Student: How does a binder grip a site where greasy side chains, tryptophans among them, lie beside acidic residues and exposed backbone? The target is a HicB-like antitoxin domain-containing protein from a marine sediment metagenome.

Target sequence: MEIQTLSWAVYQDETTDGGTCFVCKDLDLDGCMGQGQTSEEAVADWVGARAEFLASMREDGISVSGYIDI

Starting minibinder, 93 residues: SKRMQQIIFITLIIQALQAGDIENAHIVVRAMLKYGLDKEALKQVVRELPELVQMLLDALESPETQSKASEEEREAFNELTEYVKKVVEEVNN

A model of the two together, with the target as the first chain:
Amino acid sequence: MEIQTLSWAVYQDETTDGGTCFVCKDLDLDGCMGQGQTSEEAVADWVGARAEFLASMREDGISVSGYIDI
Amino acid sequence: SKRMQQIIFITLIIQALQAGDIENAHIVVRAMLKYGLDKEALKQVVRELPELVQMLLDALESPETQSKASEEEREAFNELTEYVKKVVEEVNN
């Protein structure tokens, strides 16, 4: 079985009030990202966002070929 | 859907482990364990994509993964391994 390579990054960021958060960004799907107070929270948030992003593309008739979606 | 989320988690873990990126694999495994597990959805993935599930187990248990991982990382990898194996047994029985 061949698996799709997903391009993503998780990193720590600073809030405007000097606190910290974590961001998980999809490097292929513009605007698809997650955030949280920990890396794992940000990743989980992004996984949910990615699932919804692909569902939205399918609903609008945009091809999702080449992305994990089923 | 929760099924799609399981597939995404699994794919991320396999991808990271095959690349030798133990640190990112650990983050994704913790994310799945803490926030992402859904037993009925994972059963669906086992039924529909058994080869993907086997790739996950192989990656988590590989000697390369186990030897490179810290104790904390191995603990997380083994926790997910045991969970997934129990789900596979339930589907196959």
């Amino acid at each position: 079985m061949e698996i799709q390579t997903l391009s993503w990054a998780v990193y720590q960021d600073e809030t405007t009030d000097g606190g910290t958060c974590f961001v998980c960004k999809d490097l292929d799907l513009d605007g698809c990202m997650g955030q949280g107070q920990t890396s794992e929270e940000a990743v989980a948030d992004w996984v949910g966002a990615r699932a919804e992003f692909l569902a939205s593309m399918r609903e609008d008739g945009i091809s999702v070929s080449g992305y994990i979606d089923i | 859907s929760k099924r799609m989320q399981q597939i995404i988690f699994i794919t991320l873990i396999i991808q990271a482990l095959q690349a030798g990126d133990i640190e990112n694999a650990h983050i994704v495994v913790r994310a799945m364990l803490k926030y992402g597990l859904d037993k009925e959805a994972l059963k669906q993935v086992v039924r529909e994509l058994p080869e993907l599930v086997q790739m996950l187990l192989d990656a988590l248990e590989s000697p390369e993964t186990q030897s490179k991982a810290s104790e904390e990382e191995r603990e997380a990898f083994n926790e997910l391994t045991e969970y997934v194996k129990k789900v596979v047994e339930e589907v196959n029985n």

Tutor: It must cover the nonpolar surface while leaving the polar groups with partners or water. Every structure and binding outcome here is a prediction, and nothing is measured. We compare each mutant with the working design, the best so far.

Student: What does histidine in place of the binder's Tyr35 do?

Tutor: Computed binding is about level, so tyrosine stays. Either ring, on helix 2, lies against target Glu40, Glu41 and Ala44.

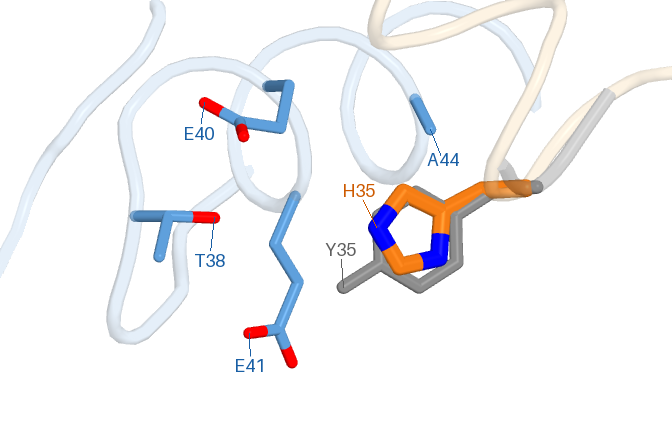
Histidine in place of Tyr35 near target Glu40, Glu41 and Ala44, with the old side chain gray, the new one orange and target residues blue. Dashes in these pictures mark polar contacts in a single prediction; the discussion ignores those that don't recur across predictions.

Student: And tyrosine in place of Phe9, with asparagine in place of Gln15?

Tutor: A predicted gain, and this becomes the working design. On helix 1, Tyr9 keeps target Val47 but loses Ala44. Gln15 hydrogen-bonds to the backbone of target Leu6; the shorter Asn15 bonds to that of Gln4 too. Better backbone pairing may help, though neither replacement is tested alone.

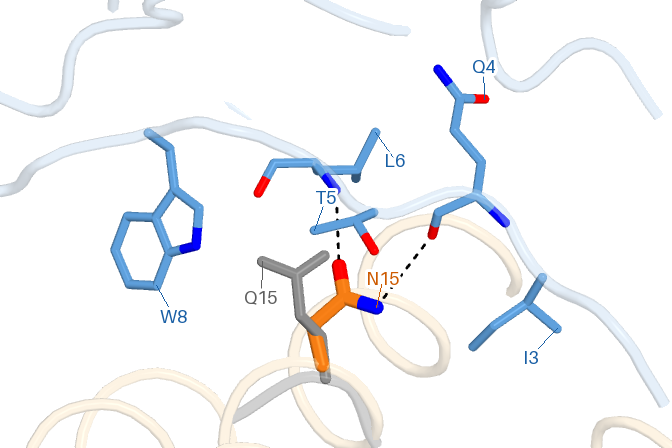
Asparagine in place of Gln15, beside target Gln4, Thr5 and Leu6.

Student: Phenylalanine in place of Leu12?

Tutor: Computed binding goes down, so leucine stays. The ring keeps leucine's target neighbors, Leu6, Trp8 and Trp46, and adds Arg50. Despite the extra contact, it may be too bulky for this hollow.

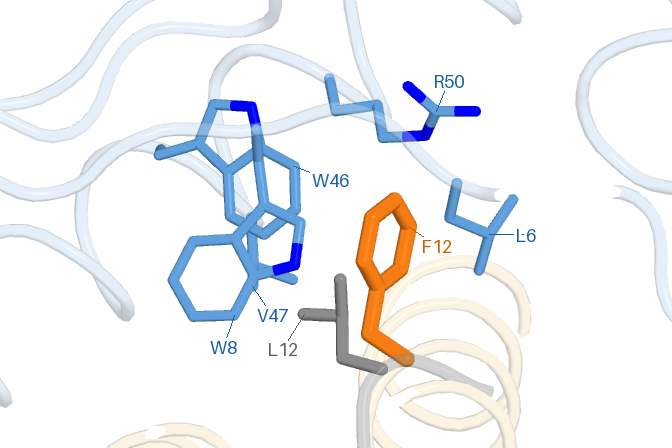
Phenylalanine in place of Leu12, among target Leu6, Trp8, Trp46 and Arg50.

Student: Valine in place of Ile7, glutamate in place of Ile14 and leucine in place of Met55?

Tutor: The calculation disfavors this mutant. Val7 only grazes target Ile70, Glu14 loosens the hold on target Ile3, and Leu55, on helix 4, loses target Met1. Each thins the nonpolar cover, so the blame may be shared.

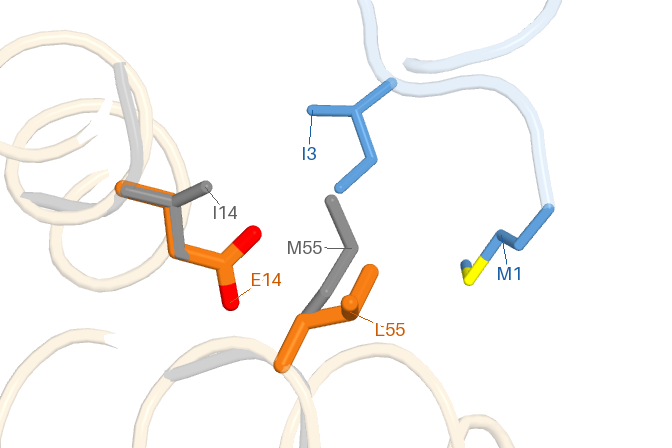
Leucine in place of Met55 and glutamate in place of Ile14, near target Met1 and Ile3.

Student: Alanine in place of Leu12, with glutamine in place of Asn15?

Tutor: Predicted affinity hardly moves, and neither is kept. Ala12 reaches only target Trp8, while binder Ile8 picks up target Trp46. Gln15 gives up the bond to target Gln4. Opposing effects could be cancelling.

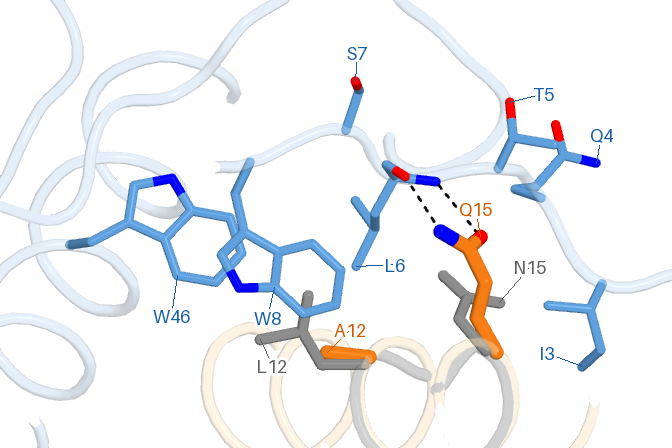
Glutamine in place of Asn15 and alanine in place of Leu12, near target Gln4, Leu6, Trp8 and Trp46.

Student: Glutamate in place of Gln5?

Tutor: Predicted affinity is higher, and Glu5 joins the working design. Both side chains rest against target Val47 and Gly48, so the contacts do not explain the gain.

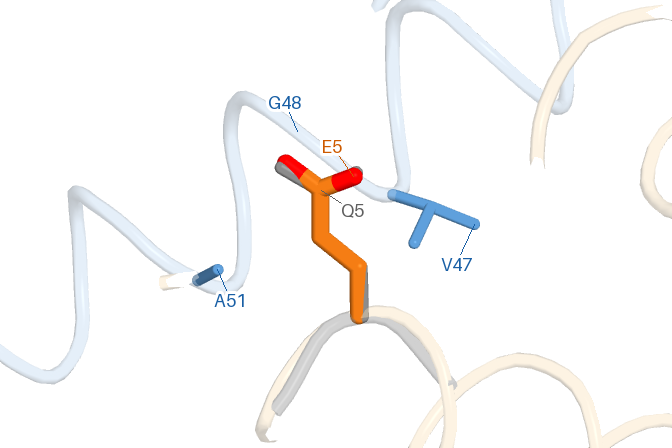
Glutamate in place of Gln5, beside target Val47, Gly48 and Ala51.

Student: Tyrosine in place of Thr11, valine in place of Leu12 and methionine in place of Leu52?

Tutor: A large predicted loss. Val12 and Met52 keep their partners. Tyr11 goes beyond threonine's contact with target Leu6, bonding to the backbone from Ile3 to Thr5. Meanwhile binder Asn15 loses target Gln4 and Thr5, and binder Ile14 loses target Ile3. The ring may be displacing useful contacts.

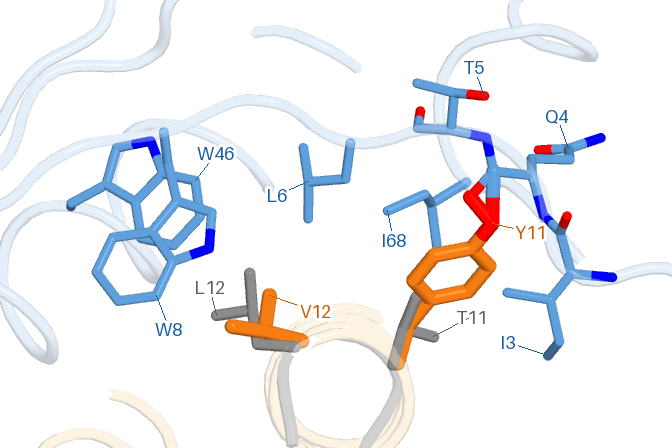
Tyrosine in place of Thr11 and valine in place of Leu12, near target Ile3, Gln4, Thr5 and Leu6.

Student: Alanine in place of Leu12, threonine in place of Ala16 and aspartate in place of Glu51?

Tutor: This mutant outperforms in silico and becomes the working design. Ala12 retreats to light contact with target Leu6 and Trp8, Thr16 newly brushes Trp8, and Asp51 eases off target Met1. Binder Ile8 gains target Trp46, and binder Val28 gains target Val43. A small residue at 12 may let the helices settle, but the credit cannot be separated.

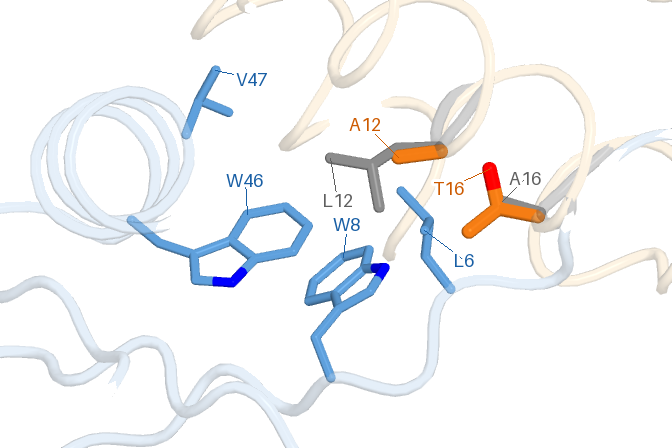
Alanine in place of Leu12 and threonine in place of Ala16, near target Leu6, Trp8 and Trp46.

Student: Phenylalanine in place of Asp51, with glutamine in place of Leu52?

Tutor: Computed binding goes down sharply. Both new residues meet target Met1, but binder Ile14 loses target Ile3 and Asn15 loses its bond to target Leu6. The target's N-terminal stretch seems to sit less well.

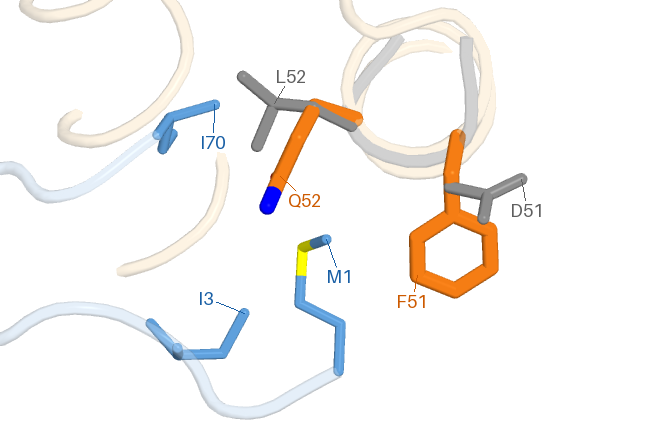
Glutamine in place of Leu52 and phenylalanine in place of Asp51, near target Met1, Ile3 and Ile70.

Student: Tryptophan in place of Ala12, with tyrosine in place of Asn24?

Tutor: The calculation strongly disfavors it. Tyr24, on helix 2, keeps target Trp8. Trp12 presses against target Leu6, Trp8, Trp46 and Arg50, while binder Thr11 and Asn15 lose hold of Leu6. The indole may wedge that segment away.

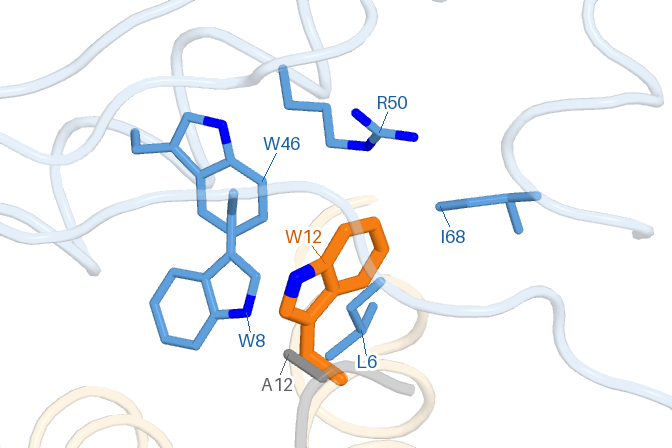
Tryptophan in place of Ala12, among target Leu6, Trp8, Trp46 and Arg50.

Student: Tyrosine in place of Val28, valine in place of Leu49 and threonine in place of Leu52?

Tutor: Predicted affinity is far lower. Tyr28 trades target Trp8 for Trp46, Val49 in the loop keeps target Ile70, and Thr52 leaves target Met1. Asn15's bond to target Leu6 goes, and binder Arg3 nears the like-charged target Arg58. Any of these could contribute.

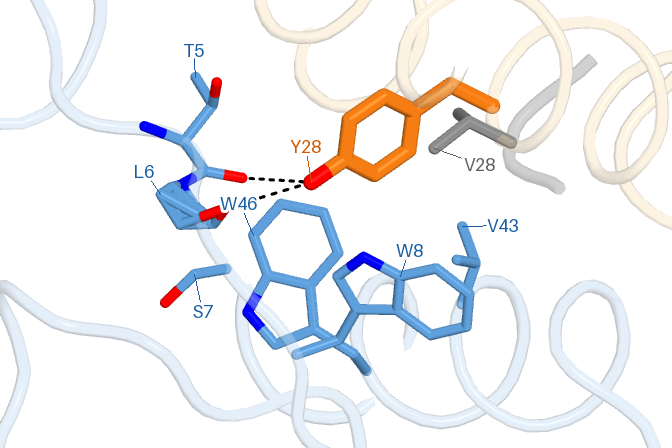
Tyrosine in place of Val28, near target Trp8, Val43 and Trp46.

Student: Alanine in place of Met4?

Tutor: Computed binding is essentially unchanged, and methionine stays. It reaches target Ala51, Ile68 and Asp69, whereas alanine just skims Ala51, so those contacts appear dispensable.

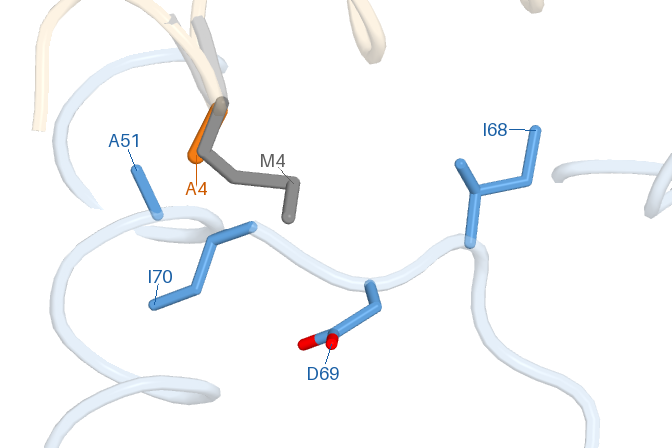
Alanine in place of Met4, near target Ala51, Ile68 and Asp69.

Student: Threonine in place of Ile7, tyrosine in place of Ala12 and glutamate in place of Arg30?

Tutor: It badly underperforms in silico. Position 7 remains marginal against target Ile70. Tyr12 fills the hollow out to target Arg50, and Asn15 again loses its bond to target Leu6. Glu30 turns a salt bridge with target Glu40 into a meeting of like charges. Crowding and repulsion are both plausible.

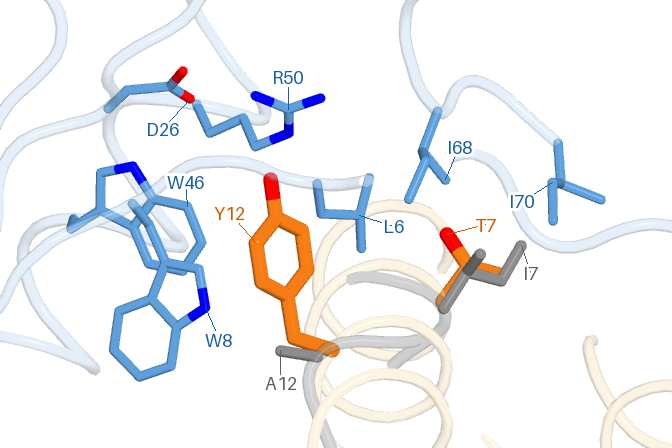
Tyrosine in place of Ala12 and threonine in place of Ile7, near target Leu6, Trp46, Arg50 and Ile70.

Student: Tryptophan in place of Tyr35?

Tutor: The calculation has no real preference, so tyrosine stays. The larger ring meets the same target Glu40, Glu41 and Ala44, suggesting room to spare.

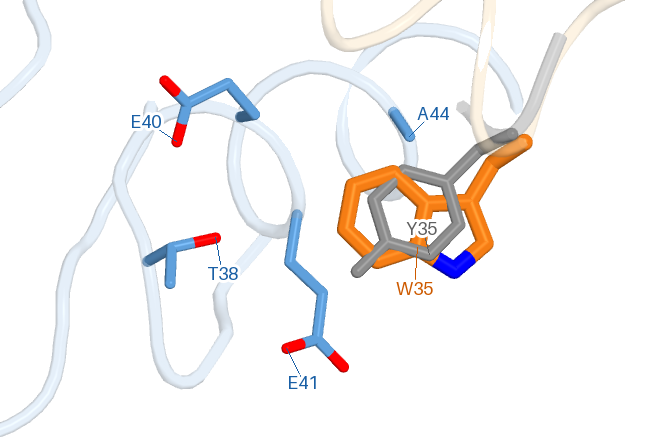
Tryptophan in place of Tyr35, beside target Glu40, Glu41 and Ala44.

Student: Glutamine in place of Asn15, serine in place of Ala19 and methionine in place of Arg30?

Tutor: A predicted loss. Position 19 has no lasting target contact either way. Gln15 forfeits the bond to target Gln4, and neutral Met30 cannot form the salt bridge with target Glu40. Either could matter.

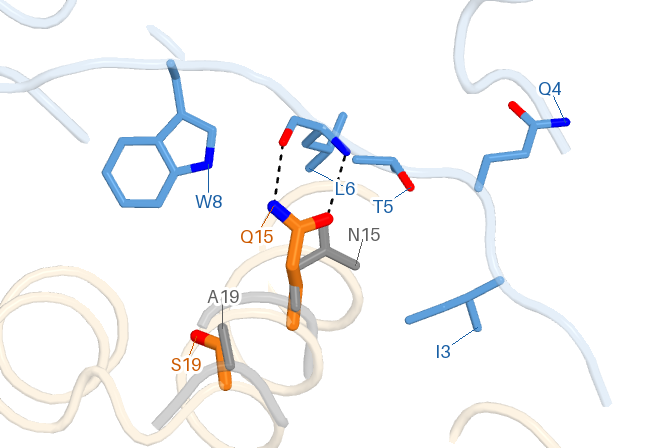
Glutamine in place of Asn15 and serine in place of Ala19, near target Gln4, Thr5 and Leu6.

Student: Glutamine in place of Arg3, glutamine in place of Asn24 and leucine in place of Ala31?

Tutor: Computed binding goes down steeply, and the binder sits differently. Gln3 loses a faint contact with target Ile70, Gln24 leaves target Trp8 for the backbone of Asp69, and Leu31 is out of contact. Ala31 nestles against target Glu40 and Val43, where leucine may not fit.

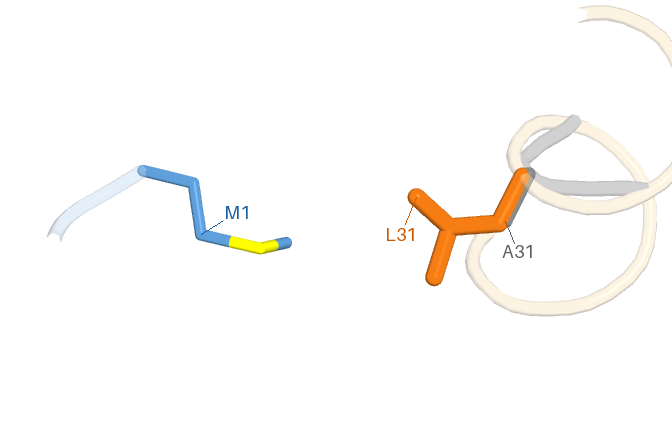
Leucine in place of Ala31, with the old binder laid onto the new pose and target Met1 drawn.

Student: Histidine in place of Arg3, with glutamine in place of Met4?

Tutor: Predicted affinity is about the same, and neither is kept. His3 brushes target Ile70 as arginine does, and Gln4 retains only target Ala51. This end of helix 1 seems tolerant.

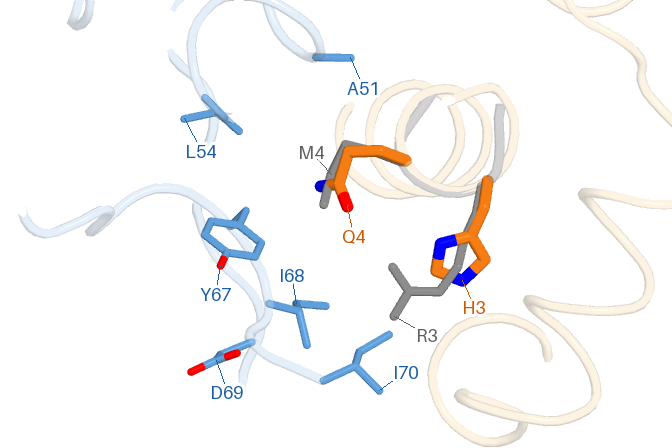
Glutamine in place of Met4 and histidine in place of Arg3, near target Ala51, Asp69 and Ile70.

Student: Glutamine in place of Leu52 by itself?

Tutor: It underperforms in silico. The polar amide lets go of target Met1, binder Ile14 loses target Ile3, and Asn15 loses target Gln4 and Thr5. Leucine probably helps pin down the target's N-terminus.

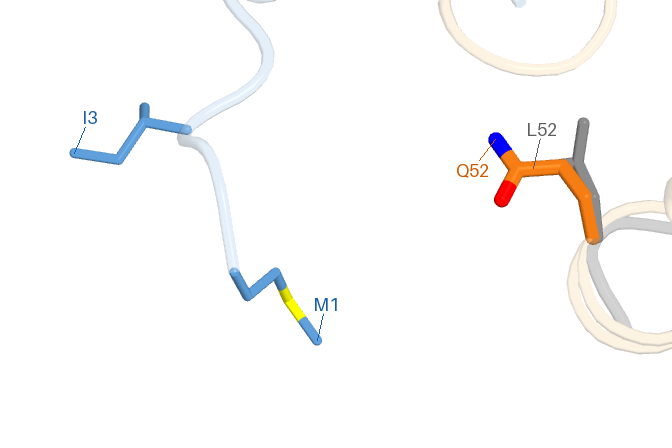
Glutamine in place of Leu52, near target Met1 and Ile3.

Student: Histidine in place of Ile27, valine in place of Arg30 and glutamine in place of Ala31?

Tutor: A large predicted loss, with no reliable placement of the binder, so new contacts cannot be read. The originals cover target Ser39, Glu40 and Val43; removing the salt bridge while enlarging position 31 may unseat helix 2.

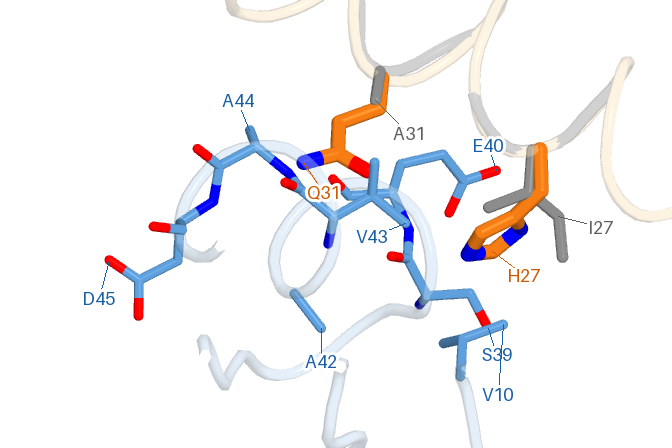
Histidine in place of Ile27 and glutamine in place of Ala31, laid onto the earlier design's pose near target Ser39, Glu40 and Val43.

Student: Which design is best overall?

Tutor: The working design with Glu5, Tyr9, Ala12, Asn15, Thr16 and Asp51. Its predicted affinity is far higher than the start's, and its interface is confidently modelled.

Final sequence: SKRMEQIIYITAIINTLQAGDIENAHIVVRAMLKYGLDKEALKQVVRELPDLVQMLLDALESPETQSKASEEEREAFNELTEYVKKVVEEVNN

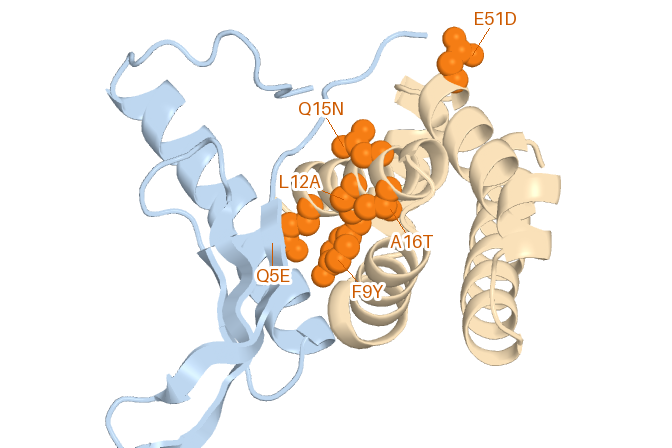
The final complex, with the target pale blue, the binder pale orange and side chains that differ from the start as orange spheres.

Student: What does this target want from a binder?

Tutor: The predictions favor nonpolar cover from binder Ile14, Leu52 and Met55 over target Met1 and Ile3, with a short amide at 15 pairing with the adjoining backbone. They favor glutamate over glutamine at 5. The best model centers on binder Ile8, Tyr9 and Val28 against the target helix, with a small residue at 31 and arginine at 30 facing target Glu40, though these are never varied alone. Position 4 tolerates trimming, and 35 accepts various rings.

The predictions disfavor an aromatic ring at 12 and glutamine at 52 and, less certainly, bulk at 11, 28 or 31 and an acid at 30. Added contact tends not to pay when it costs the hold on the target's N-terminal backbone.